Side-chain edits in a nanobody against a mannose transporter subunit

The target was subunit IIA of a mannose-specific phosphotransferase system (PTS) transporter from Gammaproteobacteria. The site combined a largely hydrophobic helical surface with neighbouring loops that carried charged and polar groups. All structures and binding effects described here were computational predictions, not laboratory measurements.

Target sequence: MKALKGQTGWKKRPLRPRLPQRQKPPHRPNPWGPNDYMVIGLARIDDRLIHGQVATRWTKETNVTRIIVVSDEVAADTVRKTLLTQVAPPGVTAHVVDVAKMIRVYNNPKYAGQRVMLLFTNPTDVERIVEGGVKITSVNIGGMAFRQGKTQVNNAISVDAKDIEAFKKLNARGIELEARKVSTDPKLKMMDLIAKVDK

Starting nanobody, 121 residues: QVQLVESGGGSVQAGGSLRLSCAASGYTVSTALNAWFRQAPGKGDERVAVIYSKIGLINYADSVKGRFTISQDNAKNTVYLQMNSLKPEDTALYYCASTIGDVSGLRFENWGQGTQVTVSS

Co-folded model of the target and the binder:
């Protein structure tokens, strides 16, 4: 019998033993120290999400064990969620969460120390999780496909006014915004690309 | 070169049934994500049903759940849509689509021409 919706892998989460109660650290400026959070190995915007060898190469380069797709739209689409959980590279699990859940998962000490890649389809959702307290110092822009109403800034990236506003907010927070498709490409400054079309 | 050819459309009274066929060539249906879409007059495209037998995925739009069944026959390299308990609202151009390359993005690369289904009250 083929796998069907009963015990389906559409939402595959590994079963985990209950974590032991953590020892409280003696003195910290907040309840969470550097090891109390997920380690974000990469935050990437790529509207194709997990595709081909590009995602595989990035997971290897960043040594992540999890890919977390962060998108309200994708999280609401059962088919996309199922496909994304099934296409993860070997040794890596894929998960799909909406923005609110990403903020909750990041702040949950149960997941402290896990090394993850965050994937987004747009910069607005990146700004939303940063506003919610997810600590990101750098965002890679790998692809944002052209659609009607967007302006192309290079072969792989097109933006509209909403995208530009979100990039400006992220830049104002001191977050590096670098454009490259694969890790061996030279970094381009995303704000330089935007400056060519933002008048 | 991939080709998708739909057949089995026609006119039927409400409550009736039709079976649509999508004969595929240039790829193997068992290795691809296959889907049925429909376009009703004055409306955009709706993804009606999806099958990806490689992982056992089958999914339906809420508007057709319990009435429509997607299936495939690997020996005939054909994808089917069995449509039962048809309603006038099911009147549309129905067409099949497939992708091997952009499965997780649901970006269908191959499209058929479509077959008309008309449901009268």
């Amino acid at each position: 019998m083929k796998a069907l919706k009963g015990q389906t892998g559409w939402k595959k989460r590994p079963l985990r033993p209950r974590l032991p109660q953590r020892q409280k650290p003696p003195h910290r400026p907040n309840p969470w120290g550097p090891n109390d959070y997920m380690v974000i190995g990469l935050a990437r915007i790529d509207d194709r999400l997990i595709h081909g060898q590009v995602a595989t190469r990035w997971t290897k380069e960043t040594n992540v064990t999890r890919i977390i797709v962060v998108s309200d739209e994708v999280a609401a689409d059962t088919v996309r969620k199922t496909l994304l959980t099934q296409v993860a590279p070997p040794g890596v699990t894929a998960h799909v969460v909406d923005v609110a859940k990403m903020i909750r998962v990041y702040n949950n000490p149960k997941y402290a120390g896990q090394r993850v890649m965050l994937l987004f389809t747009n910069p607005t959702d990146v700004e939303r999780i940063v506003e919610g307290g997810v600590k990101i110092t750098s965002v890679n822009i790998g692809g944002m496909a052209f659609r009607q109403g967007k302006t192309q800034v290079n072969n792989a990236i097109s933006v509209d006014a909403k995208d530009i506003e979100a990039f400006k907010k992220l830049n104002a927070r001191g977050i590096e915004l670098e454009a490259r498709k694969v890790s061996t490409d030279p970094k381009l400054k995303m704000m330089d690309l935007i400056a060519k079309v933002d008048k | 070169q991939v080709q998708l050819v739909e057949s089995g459309g026609g006119s039927v009274q409400a409550g009736g049934s039709l079976r649509l066929s999508c004969a595929a060539s240039g790829y193997t249906v068992s290795t691809a994500l296959n889907a049925w879409f429909r376009q009703a007059p004055g409306k955009g495209d709706e993804r009606v049903a999806v099958i990806y037998s490689k992982i056992g995925l089958i999914n339906y739009a809420d508007s057709v759940k319990g009435r429509f069944t997607i299936s495939q026959d690997n020996a005939k390299n054909t994808v089917y849509l069995q449509m039962n308990s048809l309603k006038p609202e099911d009147t549309a151009l129905y067409y099949c689509a497939s992708t091997i390359g952009d499965v997780s993005g649901l970006r269908f690369e191959n499209w058929g021409q479509g077959t008309q289904v008309t449901v009268s009250s």

Residues were numbered sequentially along each chain, not by an antibody scheme. The target's helical surface comprised T78, V79, R80, T82, L83, L84 and Q86, and its loops supplied D47, R48, I50, H51, G52, D77 and V87. The starting binder met this site with CDR2 (Y52, I55, L57, N59), CDR3 (D102, V103, S104, L106, R107) and framework residue R47. Each round was compared with the parent sequence, the best design up to that point.

Round 1 tested I55Y/I58Q in CDR2. Binder I55 had rested against target Q86, while I58 had no lasting contact. The pair was predicted to be harmful and was dropped. Y55 still met Q86, and Q58 stayed off the target. Binder V50 gained a contact with target V79, and binder S104 a hydrogen bond to the target R48 backbone, so the contacts did not explain the setback.

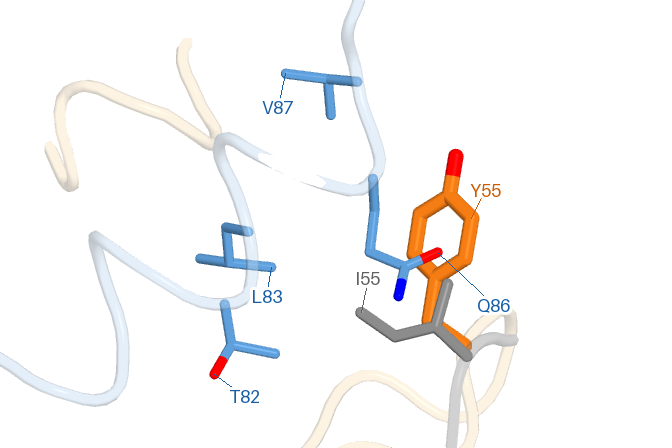
I55Y beside target T82, L83, Q86 and V87, with the old side chain gray, the new one orange and target residues blue. Throughout, dashed lines are the polar contacts of just the one model drawn; the discussion ignores those that don't recur across predictions.

Round 2 made the edit G105T in CDR3, where the glycine had only grazed target R80. It was predicted to be helpful and entered the parent sequence. T105 lay against target R48, binder R47 reached target V79, and the backbone of binder S104 hydrogen-bonded to target R80. Threonine probably added contact surface and restricted a loop that glycine had left flexible.

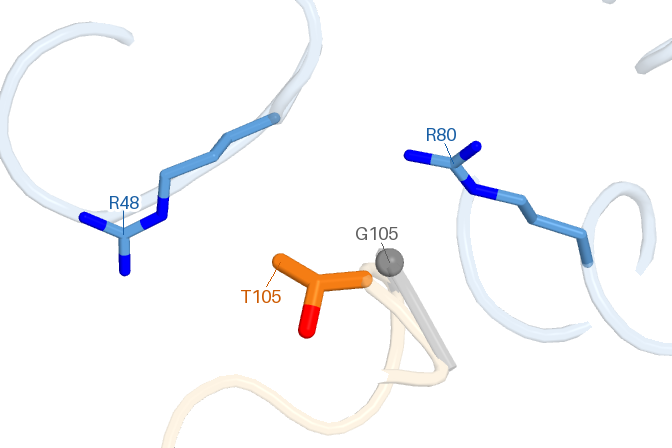
G105T with target R48 and R80.

In round 3, S104T/T105G altered a serine that touched target L83 and L84 and bonded through its backbone to R80, and a threonine that touched target R48. The combination was predicted to be harmful and was not kept. T104 retained the serine's contacts, reached target V87 and hydrogen-bonded to the target I50 backbone, while binder V103 gained contact with L83. G105, however, merely brushed R80. Undoing the previous edit may have outweighed those gains, although T104 was not tested alone.

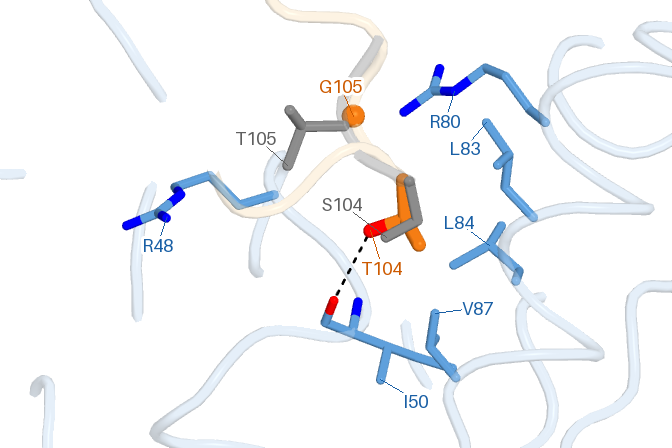
S104T/T105G among target R48, I50, R80, L83, L84 and V87.

Round 4 introduced L57F at a CDR2 position that sat against target T82 and L83. This edit was predicted to be harmful, and leucine stayed. F57 touched V79 and T82 but no longer L83, suggesting that the flat ring fitted this part of the helix less well than a branched aliphatic chain.

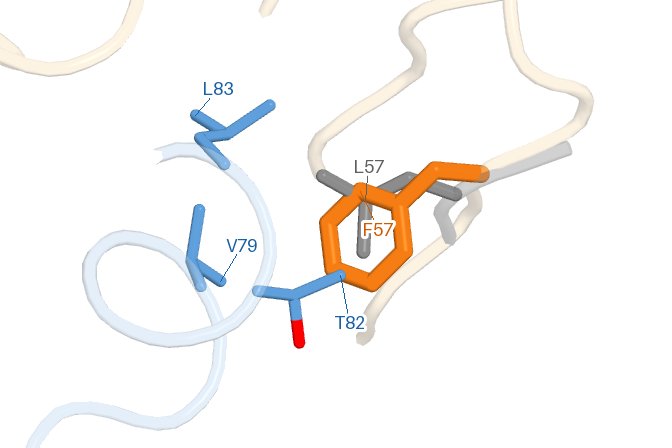
L57F with target V79, T82 and L83.

Round 5 made the same substitution in CDR3, L106F, where leucine contacted target V79, R80 and L83. Predicted to be helpful, it was carried forward. F106 kept all three partners. Binder D102 exchanged its salt bridge with target R48 for a hydrogen bond to the target G52 backbone, and the S104 bond to R80 and the T105 contact with R48 lapsed. The ring probably covered the two hydrophobic residues and the arginine's aliphatic stem more fully, enough to offset those losses.

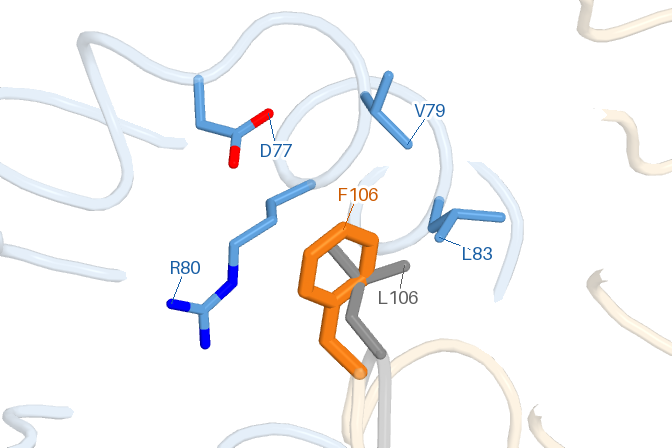
L106F with target D77, V79, R80 and L83.

Round 6 combined T99I/S104A/F106W/R107Q in CDR3. T99 had no persistent contact, S104 bonded to the target I50 backbone and touched L83, L84 and V87, and F106 lay on V79, R80 and L83. R107 formed a salt bridge with target D47 but sat near the like-charged target R48. The set was predicted to be helpful, and all four edits joined the parent sequence. I99 remained off the target, A104 kept the hydrophobic contacts without the hydrogen bond, W106 kept the same partners, and Q107 rested on R48 without the salt bridge. Binder V103 gained contact with L83, while binder T105 picked up target H51 and binder D102 lost it. A larger ring and relief of charge repulsion were plausible causes, but no single edit could be credited.

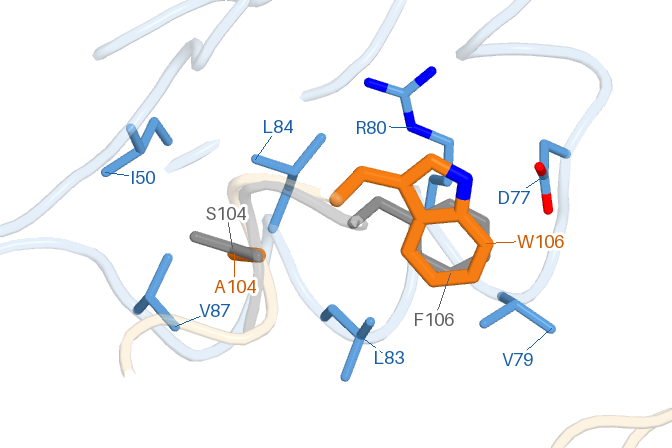
S104A and F106W with target I50, D77, V79, R80, L83, L84 and V87.

Round 7 examined L33P in CDR1, where leucine touched target L83. The edit was predicted to be strongly harmful and was discarded. No reliable binding arrangement emerged, so new contacts could not be assigned. The leucine may have helped support the surrounding binding loops, a role that proline, with its constrained backbone, would fill poorly.

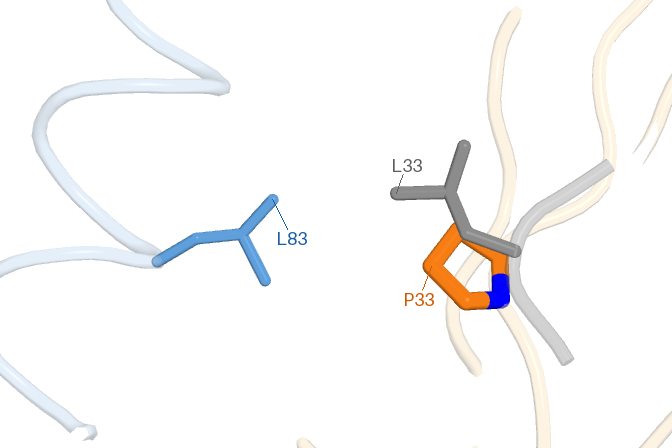
L33P with target L83.

Round 8 tested L33I/I55Y/L57W/V103W. Binder L33, L57 and V103 all touched target L83, and I55 skimmed T82, L83 and Q86. Together the edits were predicted to be severely harmful, and the parent sequence stood. The complex could not be modelled with confidence. Three added aromatic rings may have crowded the helix, although the change at position 33 could also have contributed.

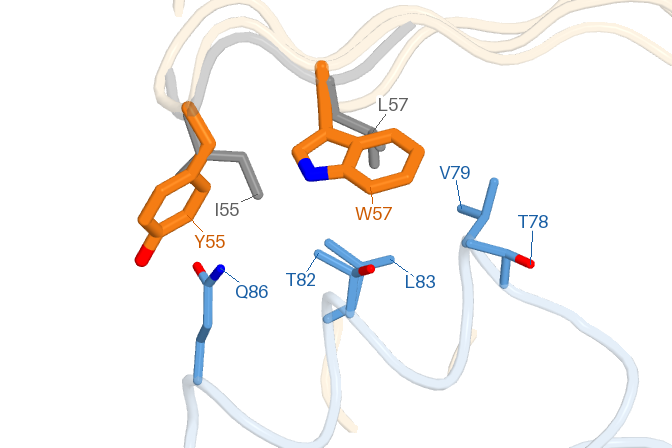
L57W and I55Y laid onto the earlier design's pose, with target T78, V79, T82, L83 and Q86.

In round 9, I55S/A104P replaced that lightly engaged isoleucine and an alanine nestled against target L83, L84 and V87. The pair was predicted to be harmful and was set aside. S55 only grazed Q86, P104 retained V87 alone, and binder L33 lost L83. Reduced coverage of the target's leucines was a likely cause, perhaps because proline reshaped CDR3.

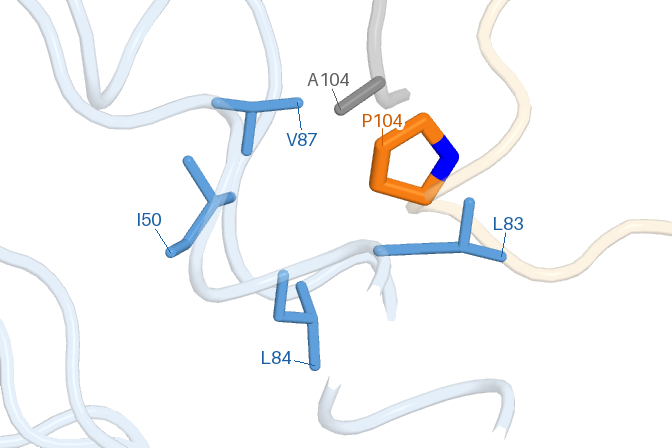
A104P with target I50, L83, L84 and V87.

Round 10 paired I55S/L57K in CDR2, where I55 had lightly touched the helix and L57 had rested on target L83. This variant was predicted to be very harmful and was not retained. It yielded no dependable model of the complex. Replacing two hydrophobic residues with polar ones, and placing a charge beside L83, probably suited this nonpolar surface poorly.

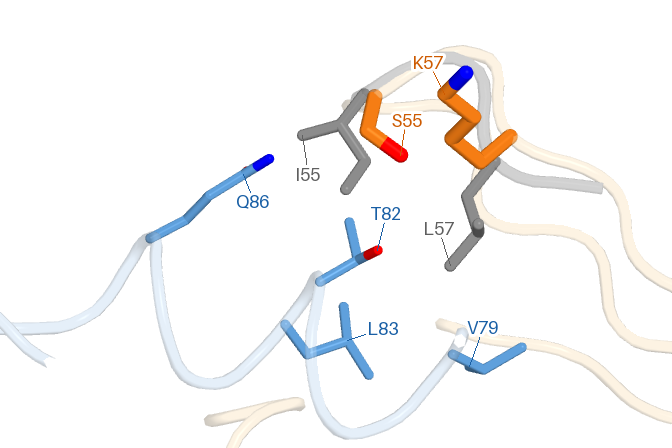
L57K and I55S laid onto the earlier design's pose, with target V79, T82, L83 and Q86.

Round 11 tested L57I/D102Q. Binder L57 contacted target L83, and binder D102 hydrogen-bonded to the target G52 backbone. The two edits were predicted to be helpful and were adopted. I57 spanned V79, T82 and L83, while Q102 preserved the hydrogen bond and added contact with target H51. Binder L33 drew back from L83. Either broader helix coverage by isoleucine or a better fit of neutral glutamine against the loop could have accounted for the gain.

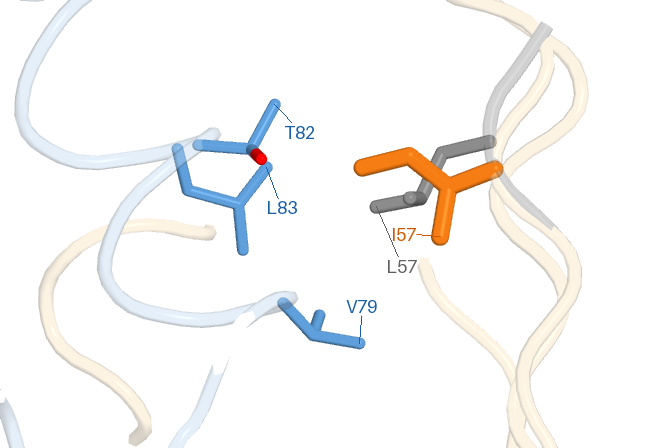
L57I with target V79, T82 and L83.

Round 12 brought together Y52R/I55Y/N59S/Q107F. Binder Y52 lay on target L83, I55 brushed L83 and Q86, N59 touched V79, and Q107 touched R48. The group was predicted to be markedly harmful and was rejected. R52 and S59 kept only faint contact with their partners, Y55 had no stable contact, and binder I57 lost T82 and L83. F107 still met R48. The pattern suggested that CDR2 had loosened from the helix, though no one edit could be blamed.

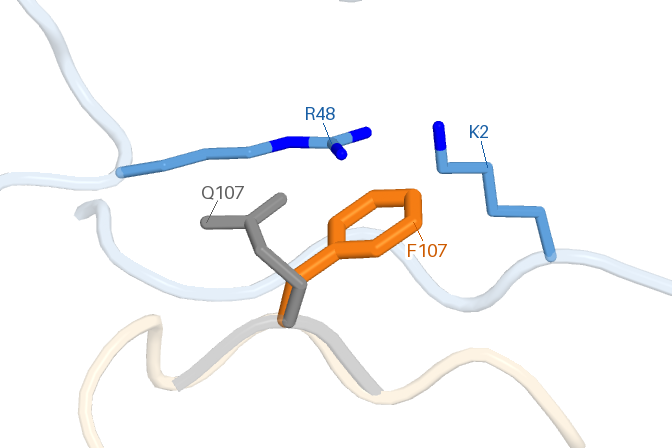
Q107F with the old binder laid onto the new pose, showing target K2 and R48.

Round 13 made the edits I55L/T105G. The isoleucine had been in marginal contact with target L83 and Q86, and the threonine had rested on R48. The result was predicted to be harmful, leaving the parent sequence unchanged. L55 settled against Q86, but G105 only skimmed target R48 and I50. Loss of the threonine was the likelier cause, in keeping with round 2, where that position changed alone.

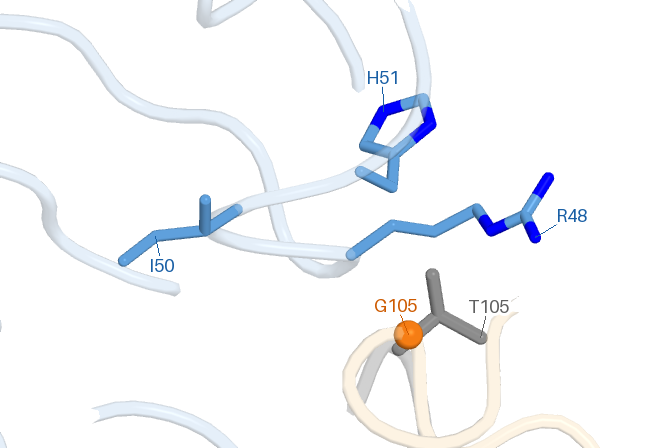
T105G with target R48, I50 and H51.

Round 14 tested L33R, at a leucine that by then only grazed target L83. The edit was predicted to be highly harmful and was dropped. No trustworthy bound structure was obtained. So small a direct contact could hardly explain so large an effect, which again hinted at a supporting role for leucine that a long, charged side chain could not fill.

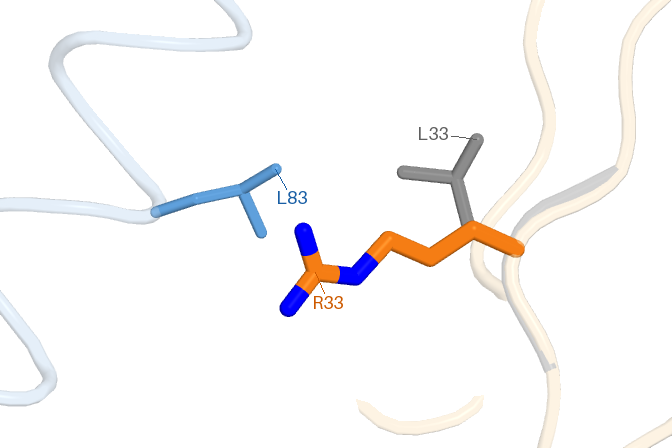
L33R laid onto the earlier design's pose, with target L83.

Round 15 combined L33P/I57R/V103T/A104K. Binder L33 grazed target L83, I57 covered V79, T82 and L83, V103 touched L83, and A104 met L83, L84 and V87. These edits were predicted to be strongly harmful and were not kept. The binder could not be placed reliably on the target. Two charges and a hydroxyl group were probably ill suited to the hydrophobic patch, but L33P alone had already produced a similar outcome.

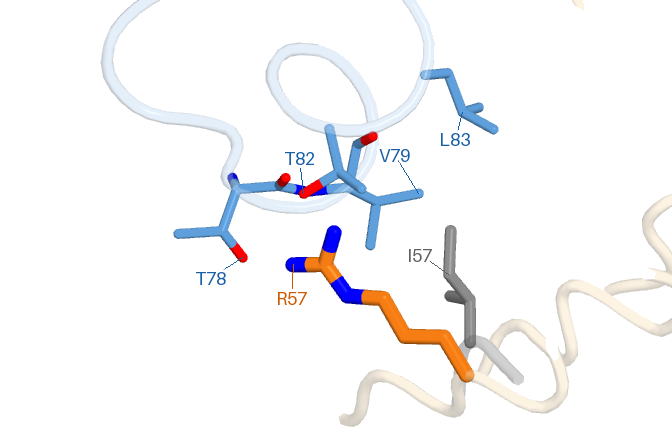
I57R laid onto the earlier design's pose, with target T78, V79, T82 and L83.

The best design overall came from round 11 and carried L57I/T99I/D102Q/S104A/G105T/L106W/R107Q relative to the start. It was predicted to bind far better than the starting nanobody, and its interface was modelled with confidence.

Final sequence: QVQLVESGGGSVQAGGSLRLSCAASGYTVSTALNAWFRQAPGKGDERVAVIYSKIGIINYADSVKGRFTISQDNAKNTVYLQMNSLKPEDTALYYCASIIGQVATWQFENWGQGTQVTVSS

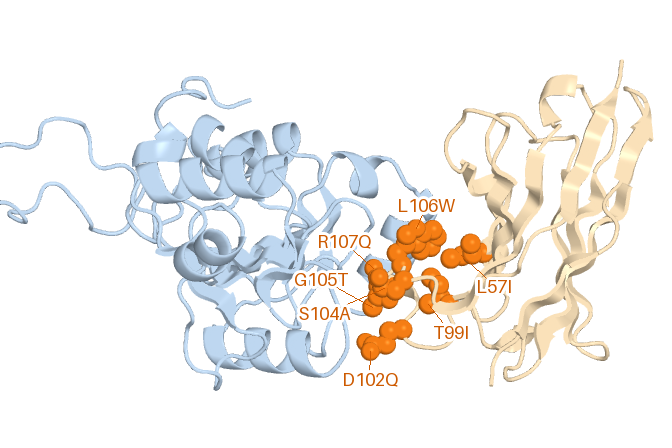
The whole final complex, with the target pale blue, the binder pale orange and side chains that differ from the start as orange spheres.

The predictions favored a binder that surrounded target L83 with largely nonpolar side chains: Y52, I57, V103, A104 and W106. Position 106 suited an aromatic ring across target V79, R80 and L83, whereas position 57 suited a branched aliphatic chain, and a small alanine at 104 fitted against L83, L84 and V87. At the target's loops, the favored design used neutral polar residues, with T105 and Q107 against R48 and Q102 against H51 and the G52 backbone. Binder N59 stayed on target V79, and binder R47 kept its salt bridge with target D77. The predictions argued against replacing binder L33 and against glycine at 105 or phenylalanine at 57. On the weaker evidence of combined edits, they also disfavored changing I55, proline at 104, crowding the helix with more rings, and positive charges at 52, 57 or 104.